# Editing a minibinder against a Dabb family protein

The target was a Dabb family protein from Candidatus Faecousia sp.

Target sequence: MLRHIVCWKLKGTAEEQERVVCRFREMMDDLQKILPEILSCSIGVNLHEGEEAFDLCVDETFADQPTLEYYLYYPDHVAIRDYMSASSYDKMVFDFLY

Starting minibinder: GFKILIRKYDSEGKLLSPTVLDPEKEGLDYFEGSDEEIAENMAEFIIERYPNVDLEGDYEKAILIVLDFDSKKRYEYDYPPFKKLPQ

All structures and binding outcomes here were computed, not measured.

1. With K3V, L64I and L67F, the binder likely ranked far below the starting design, which remained the incumbent. On the binder's first strand, K3 had formed a salt bridge with target E69. On its third, L67 had rested against target Y70, Y74 and P75, while L64 had no lasting contact. The variant could not be placed reliably, and no single edit could be blamed.

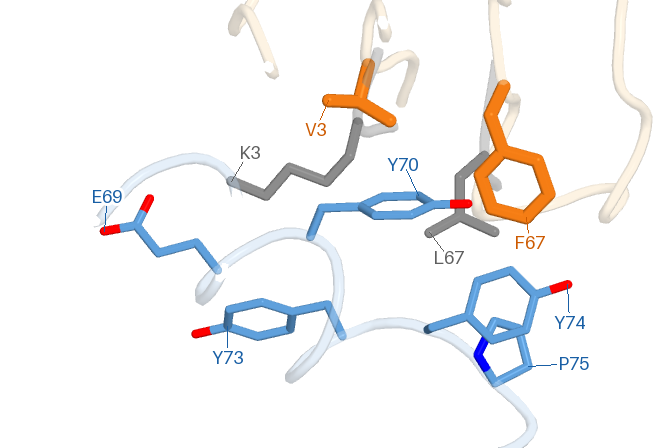
L67F and K3V near target E69, Y70, Y73, Y74 and P75, with old side chains gray, new ones orange and target residues blue. Each close-up shows one of several predicted models, with close polar atoms joined by dashes; the text follows the consensus of the predictions, so the two can differ.

2. The variant with L5T, L15E and R74L gave a large loss in predicted affinity. Binder L5 had touched target E37 and Y70, L15 had covered target P36, and R74 had hydrogen-bonded to target Y74. No convincing complex emerged, perhaps partly because two greasy contact residues had turned polar.

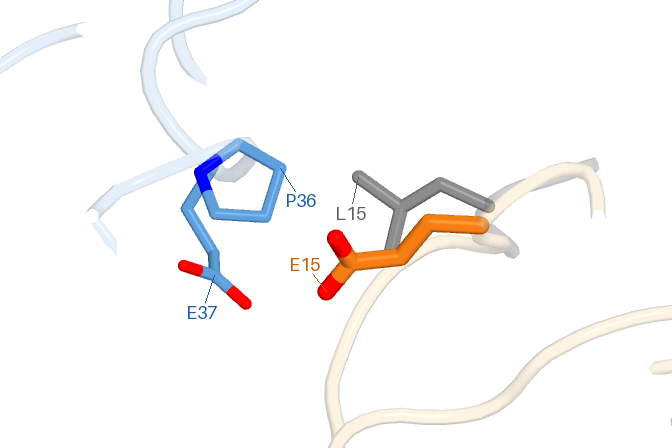
L15E, overlaid on the incumbent's pose, beside target P36 and E37.

3. On this prediction, K3Y, L5V and F69L would make binding much weaker. The edits removed the charge paired with target E69, shortened the side chain against target Y70, and took away a loop's aromatic ring from target Y73. Any of these might explain why the binder's placement became uncertain.

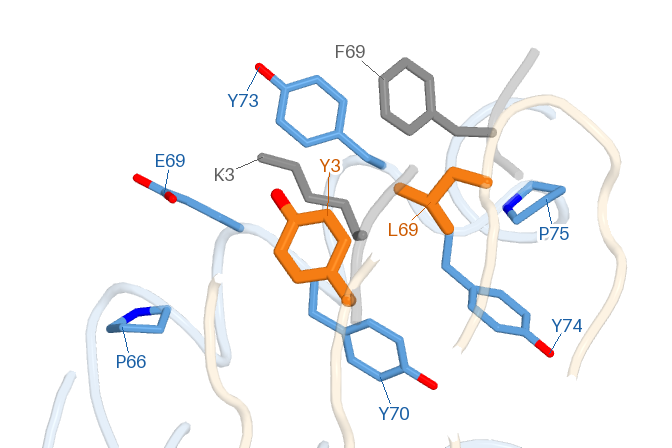
K3Y and F69L with target residues including E69, Y70 and Y73.

4. I65V was a probable impairment on this target, and a large one. Binder I65, on the third strand, had only grazed target Y70, yet trimming one carbon left no dependable pose. So faint a contact did not explain the result.

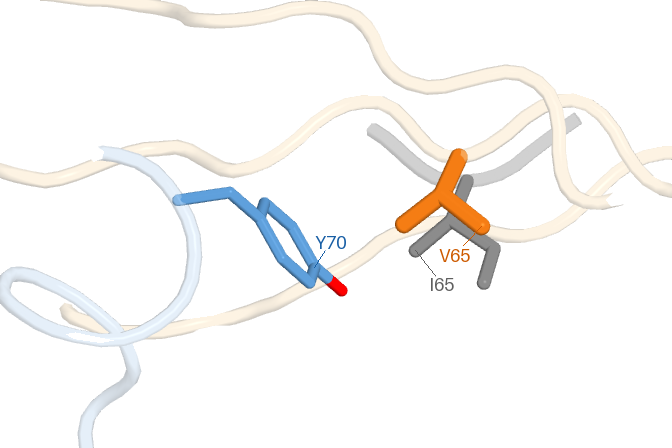
I65V beside target Y70.

5. L67M was likely a large improvement, and the variant became the incumbent. The methionine kept leucine's contacts with target Y74 and P75 but gave up target Y70, which binder V20 and F69 now reached. Binder P18 also gained target E37, while K3 lost target Y73 and its salt bridge to E69. A flexible, unbranched side chain may have let the surrounding surface settle more snugly.

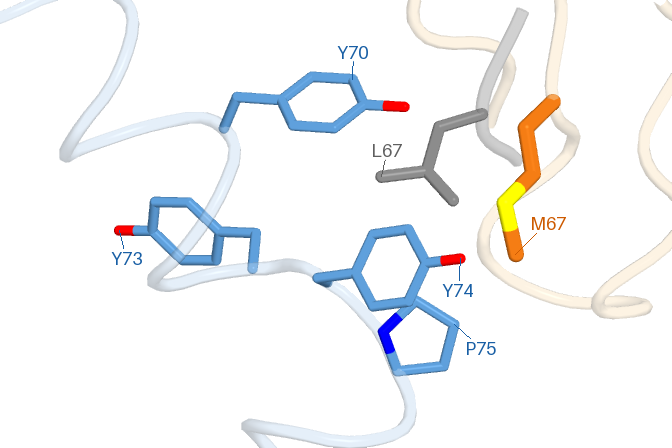
L67M among target Y70, Y73, Y74 and P75.

6. Introducing L5M, R7M and M67N brought a steep decline in predicted binding. Binder R7, on the first strand, had lain against target P36 and paired with target E37. The variant erased that charge, altered the L5 contact, and put a polar amide where M67 had met target Y74 and P75. It found no clear binding position.

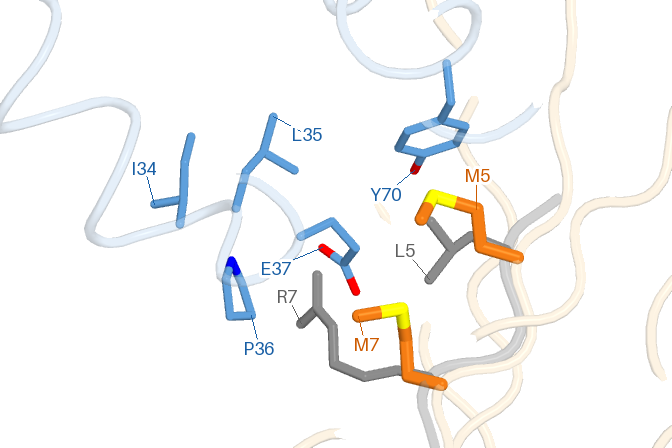
L5M and R7M, overlaid on the incumbent's pose, near target P36, E37 and Y70.

7. With F69Y, the binder likely ranked far below the incumbent. The loop phenylalanine had nestled against target Y70, Y73, Y74 and P75. Tyrosine kept all but the packing on Y70, instead hydrogen-bonding to that residue's backbone, and binder P18 lost target E37. In this pose, the new bond may not have repaid the cost of taking a hydroxyl out of water.

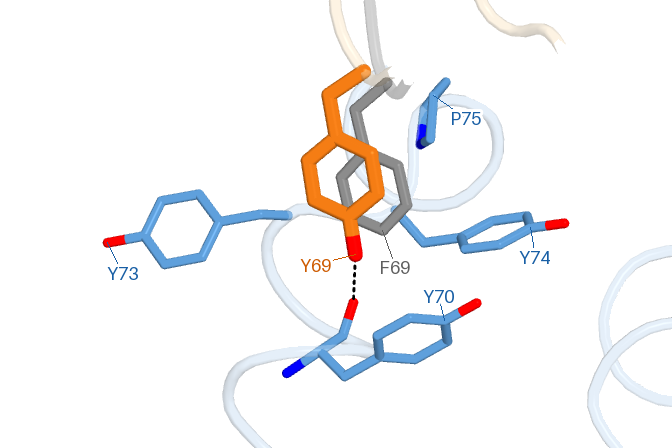
F69Y among target Y70, Y73, Y74 and P75.

8. The variant with L5R, V20F and I65F showed a large predicted affinity loss. All three binder positions had bordered target Y70, and V20, on the second strand, had also met target P66. The model gave no trustworthy arrangement. A charge and two bulky rings may have been too much to fit around that tyrosine.

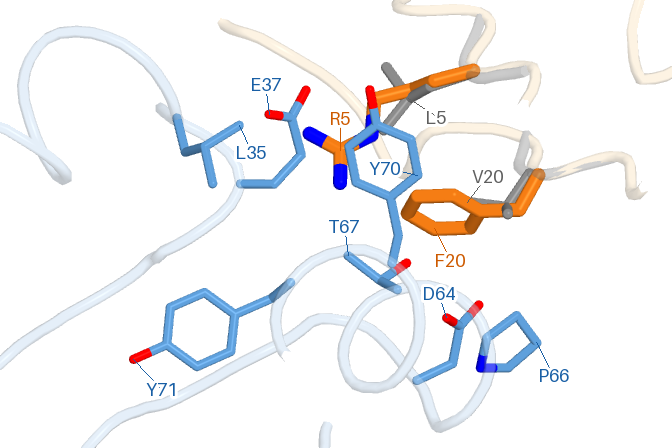
L5R and V20F, overlaid on the incumbent's pose, near target E37, P66, T67 and Y70.

9. On this prediction, L5F, L15I and F69W would leave binding about the same, so the incumbent stayed. The pose shifted, however. Binder F5 met target E69, Y70 and Y73, I15 spanned target P36 and E37, and W69 lay on target Y73 and V78. Binder K3 regained its salt bridge, while R7 traded target P36 for Y70. The new contacts apparently balanced those given up.

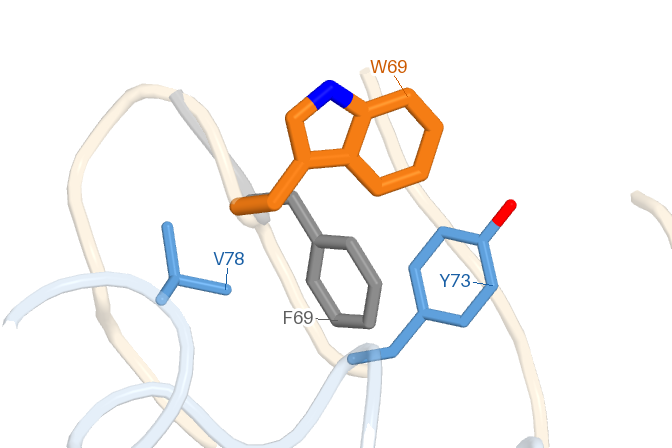
F69W near target Y73 and V78, with the earlier binder overlaid on the variant's pose.

10. E40L amounted to a severe predicted impairment on this target. The position lay on the binder's first helix, and neither side chain made lasting contact with the target. The interface therefore offered no explanation.

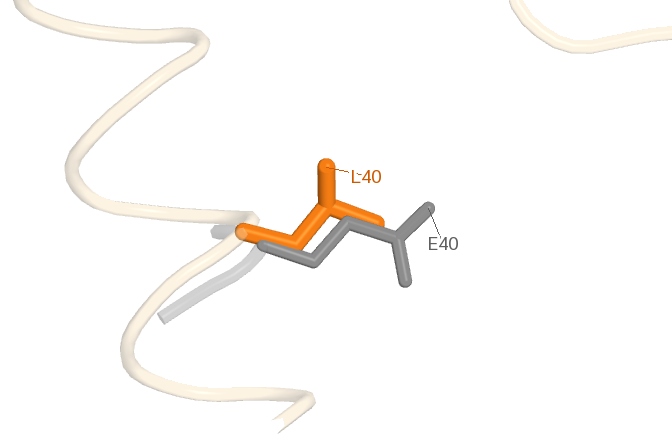
E40L, with no target residue close enough to draw.

11. I65D was likely a major setback. It put a charge where the binder's isoleucine had brushed target Y70, and the complex was no longer well defined. Since valine had also fared badly, isoleucine's particular shape may have supported the local packing.

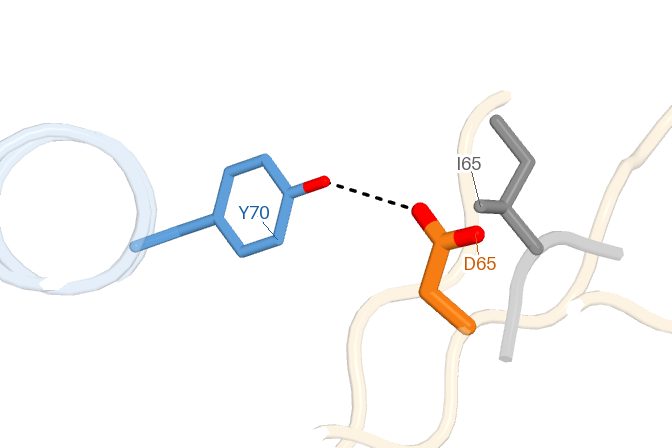
I65D beside target Y70.

12. Introducing R7E produced a sharp decline in modelled binding. The binder's salt bridge partner for target E37 became another acid, and no reliable pose remained. Lost attraction, possibly compounded by repulsion, was a plausible cause.

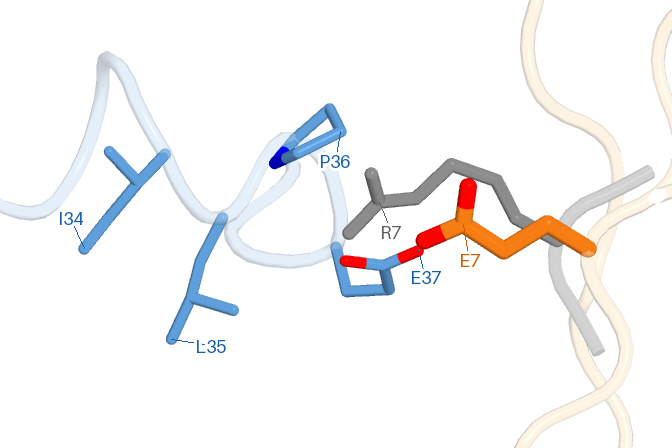
R7E, overlaid on the incumbent's pose, near target I34, L35, P36 and E37.

13. With L15R, the binder likely ranked far beneath the incumbent. The loop leucine had rested on target P36, whereas the arginine variant had no settled placement, despite the nearby negative charge of target E37. The proline ring seemed to prefer a nonpolar partner.

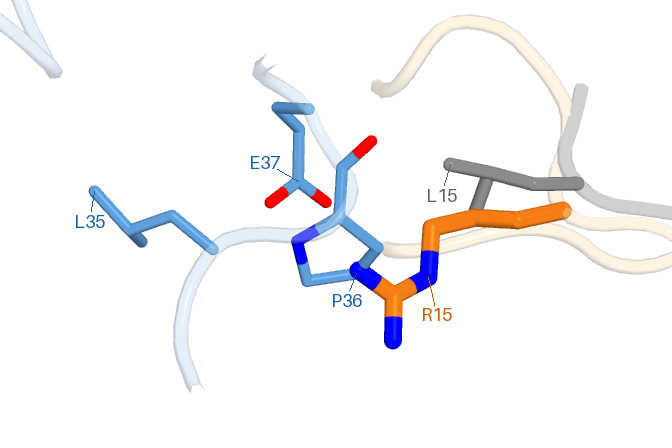
L15R, overlaid on the incumbent's pose, near target L35, P36 and E37.

14. The P18V variant led to a heavy loss of predicted affinity. Binder P18 had touched target E37 and T67, and with valine the docking became uncertain. Both side chains are small and nonpolar, so proline's restraint on the loop backbone may have been what mattered.

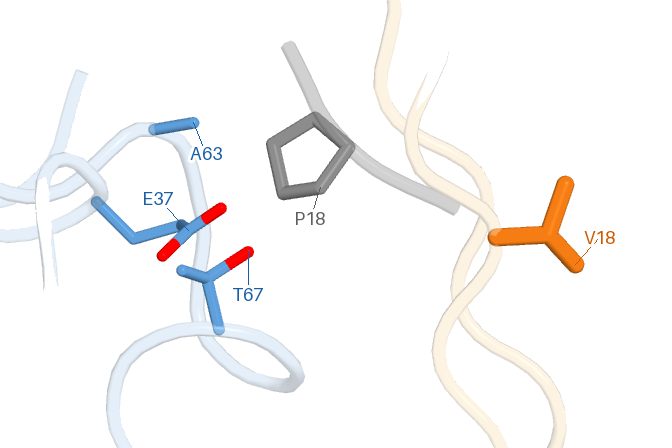
P18V, overlaid on the incumbent's pose, near target E37, A63 and T67.

15. On this prediction, R7A would make binding far weaker. Alanine lacked both the reach that had met target P36 and the charge that had paired with target E37, and no credible pose appeared. Read alongside R7E, this suggested that losing arginine was damaging even without added repulsion.

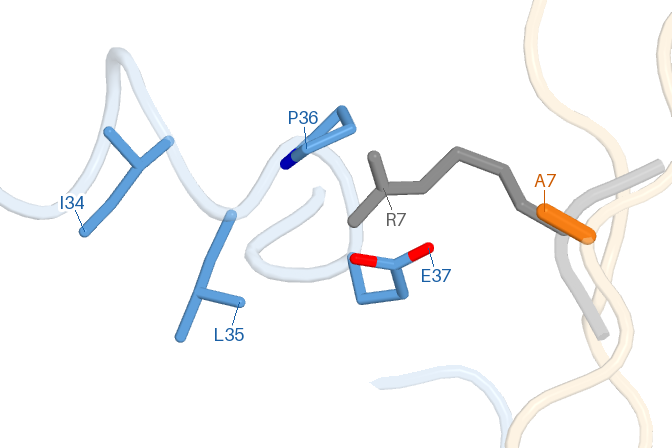
R7A, overlaid on the incumbent's pose, near target I34, L35, P36 and E37.

16. L5A, V20Y and F69A were probably a serious impairment on this target. Each original binder residue had leaned on target Y70. Two shrank to methyl groups while the third grew a ring, plausibly leaving gaps beside a bulge, though the prediction was too uncertain to show new contacts.

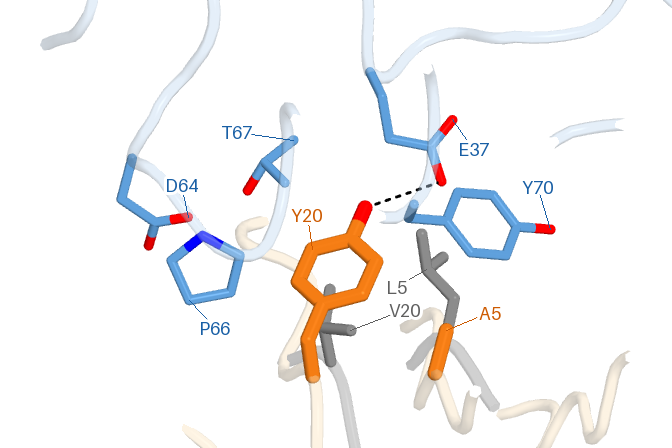
V20Y and L5A near target E37, D64, P66, T67 and Y70.

17. The combination of L5F, F69Y and R74K was likely an improvement, and it became the incumbent. The pose shifted much as in variant 9, which shared L5F, and binder F5 again met target E69, Y70 and Y73. Binder Y69 now lay against target Y73, V78 and R81, hydrogen-bonding to R81. On the fourth strand, K74 packed against target Y74 and P75, where R74 had only skimmed target I34 and Y74. F69Y had hurt on its own, so the shift may have given its hydroxyl a better home, but no edit could be credited separately.

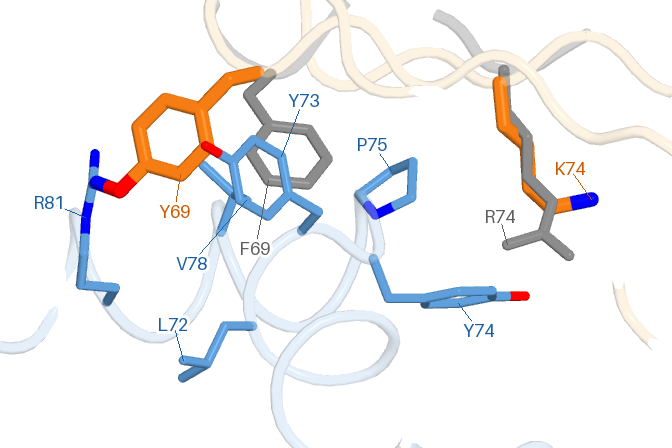
F69Y and R74K near target Y73, Y74, P75, V78 and R81, with the earlier binder overlaid on the variant's pose.

The best design overall was variant 17, carrying L5F, M67 from the L67M edit, F69Y and R74K. It was predicted to bind far better than the start, with a confidently modelled interface.

Final sequence: GFKIFIRKYDSEGKLLSPTVLDPEKEGLDYFEGSDEEIAENMAEFIIERYPNVDLEGDYEKAILIVMDYDSKKKYEYDYPPFKKLPQ

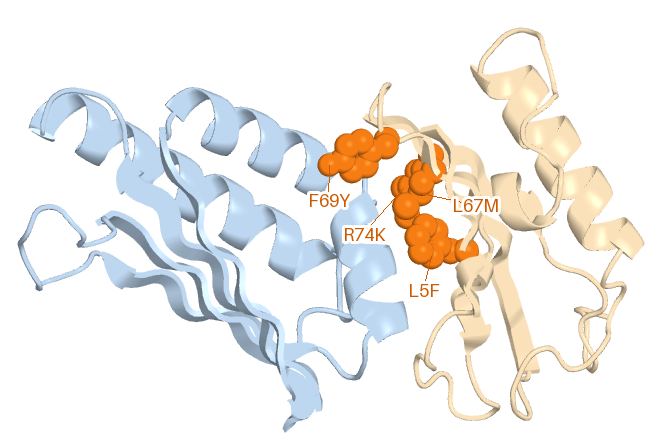
The whole final complex, with the target pale blue, the binder pale orange and side chains that differ from the start as orange spheres.

The predictions favored a binder that covered the target's Y70, Y73, Y74 and P75 with closely fitting, mostly nonpolar side chains. Flexible methionine at binder position 67 was the only edit shown to help alone, and position 65 did best as isoleucine. Phenylalanine at 5, tyrosine at 69 and lysine at 74 were favored as a set.

Around that patch, they favored arginine at binder position 7 for target E37, a nonpolar residue at 15 for target P36, and proline at 18. The final model also paired binder K3 with target E69, K72 with target D82 and S17 with target D64, and set binder V20 against target P66, though none of these was tested alone. The predictions argued against removing R7, charging binder positions 15 or 65, trimming I65, making the F69Y edit by itself, or assuming that a residue away from the interface, such as binder E40, was free to change.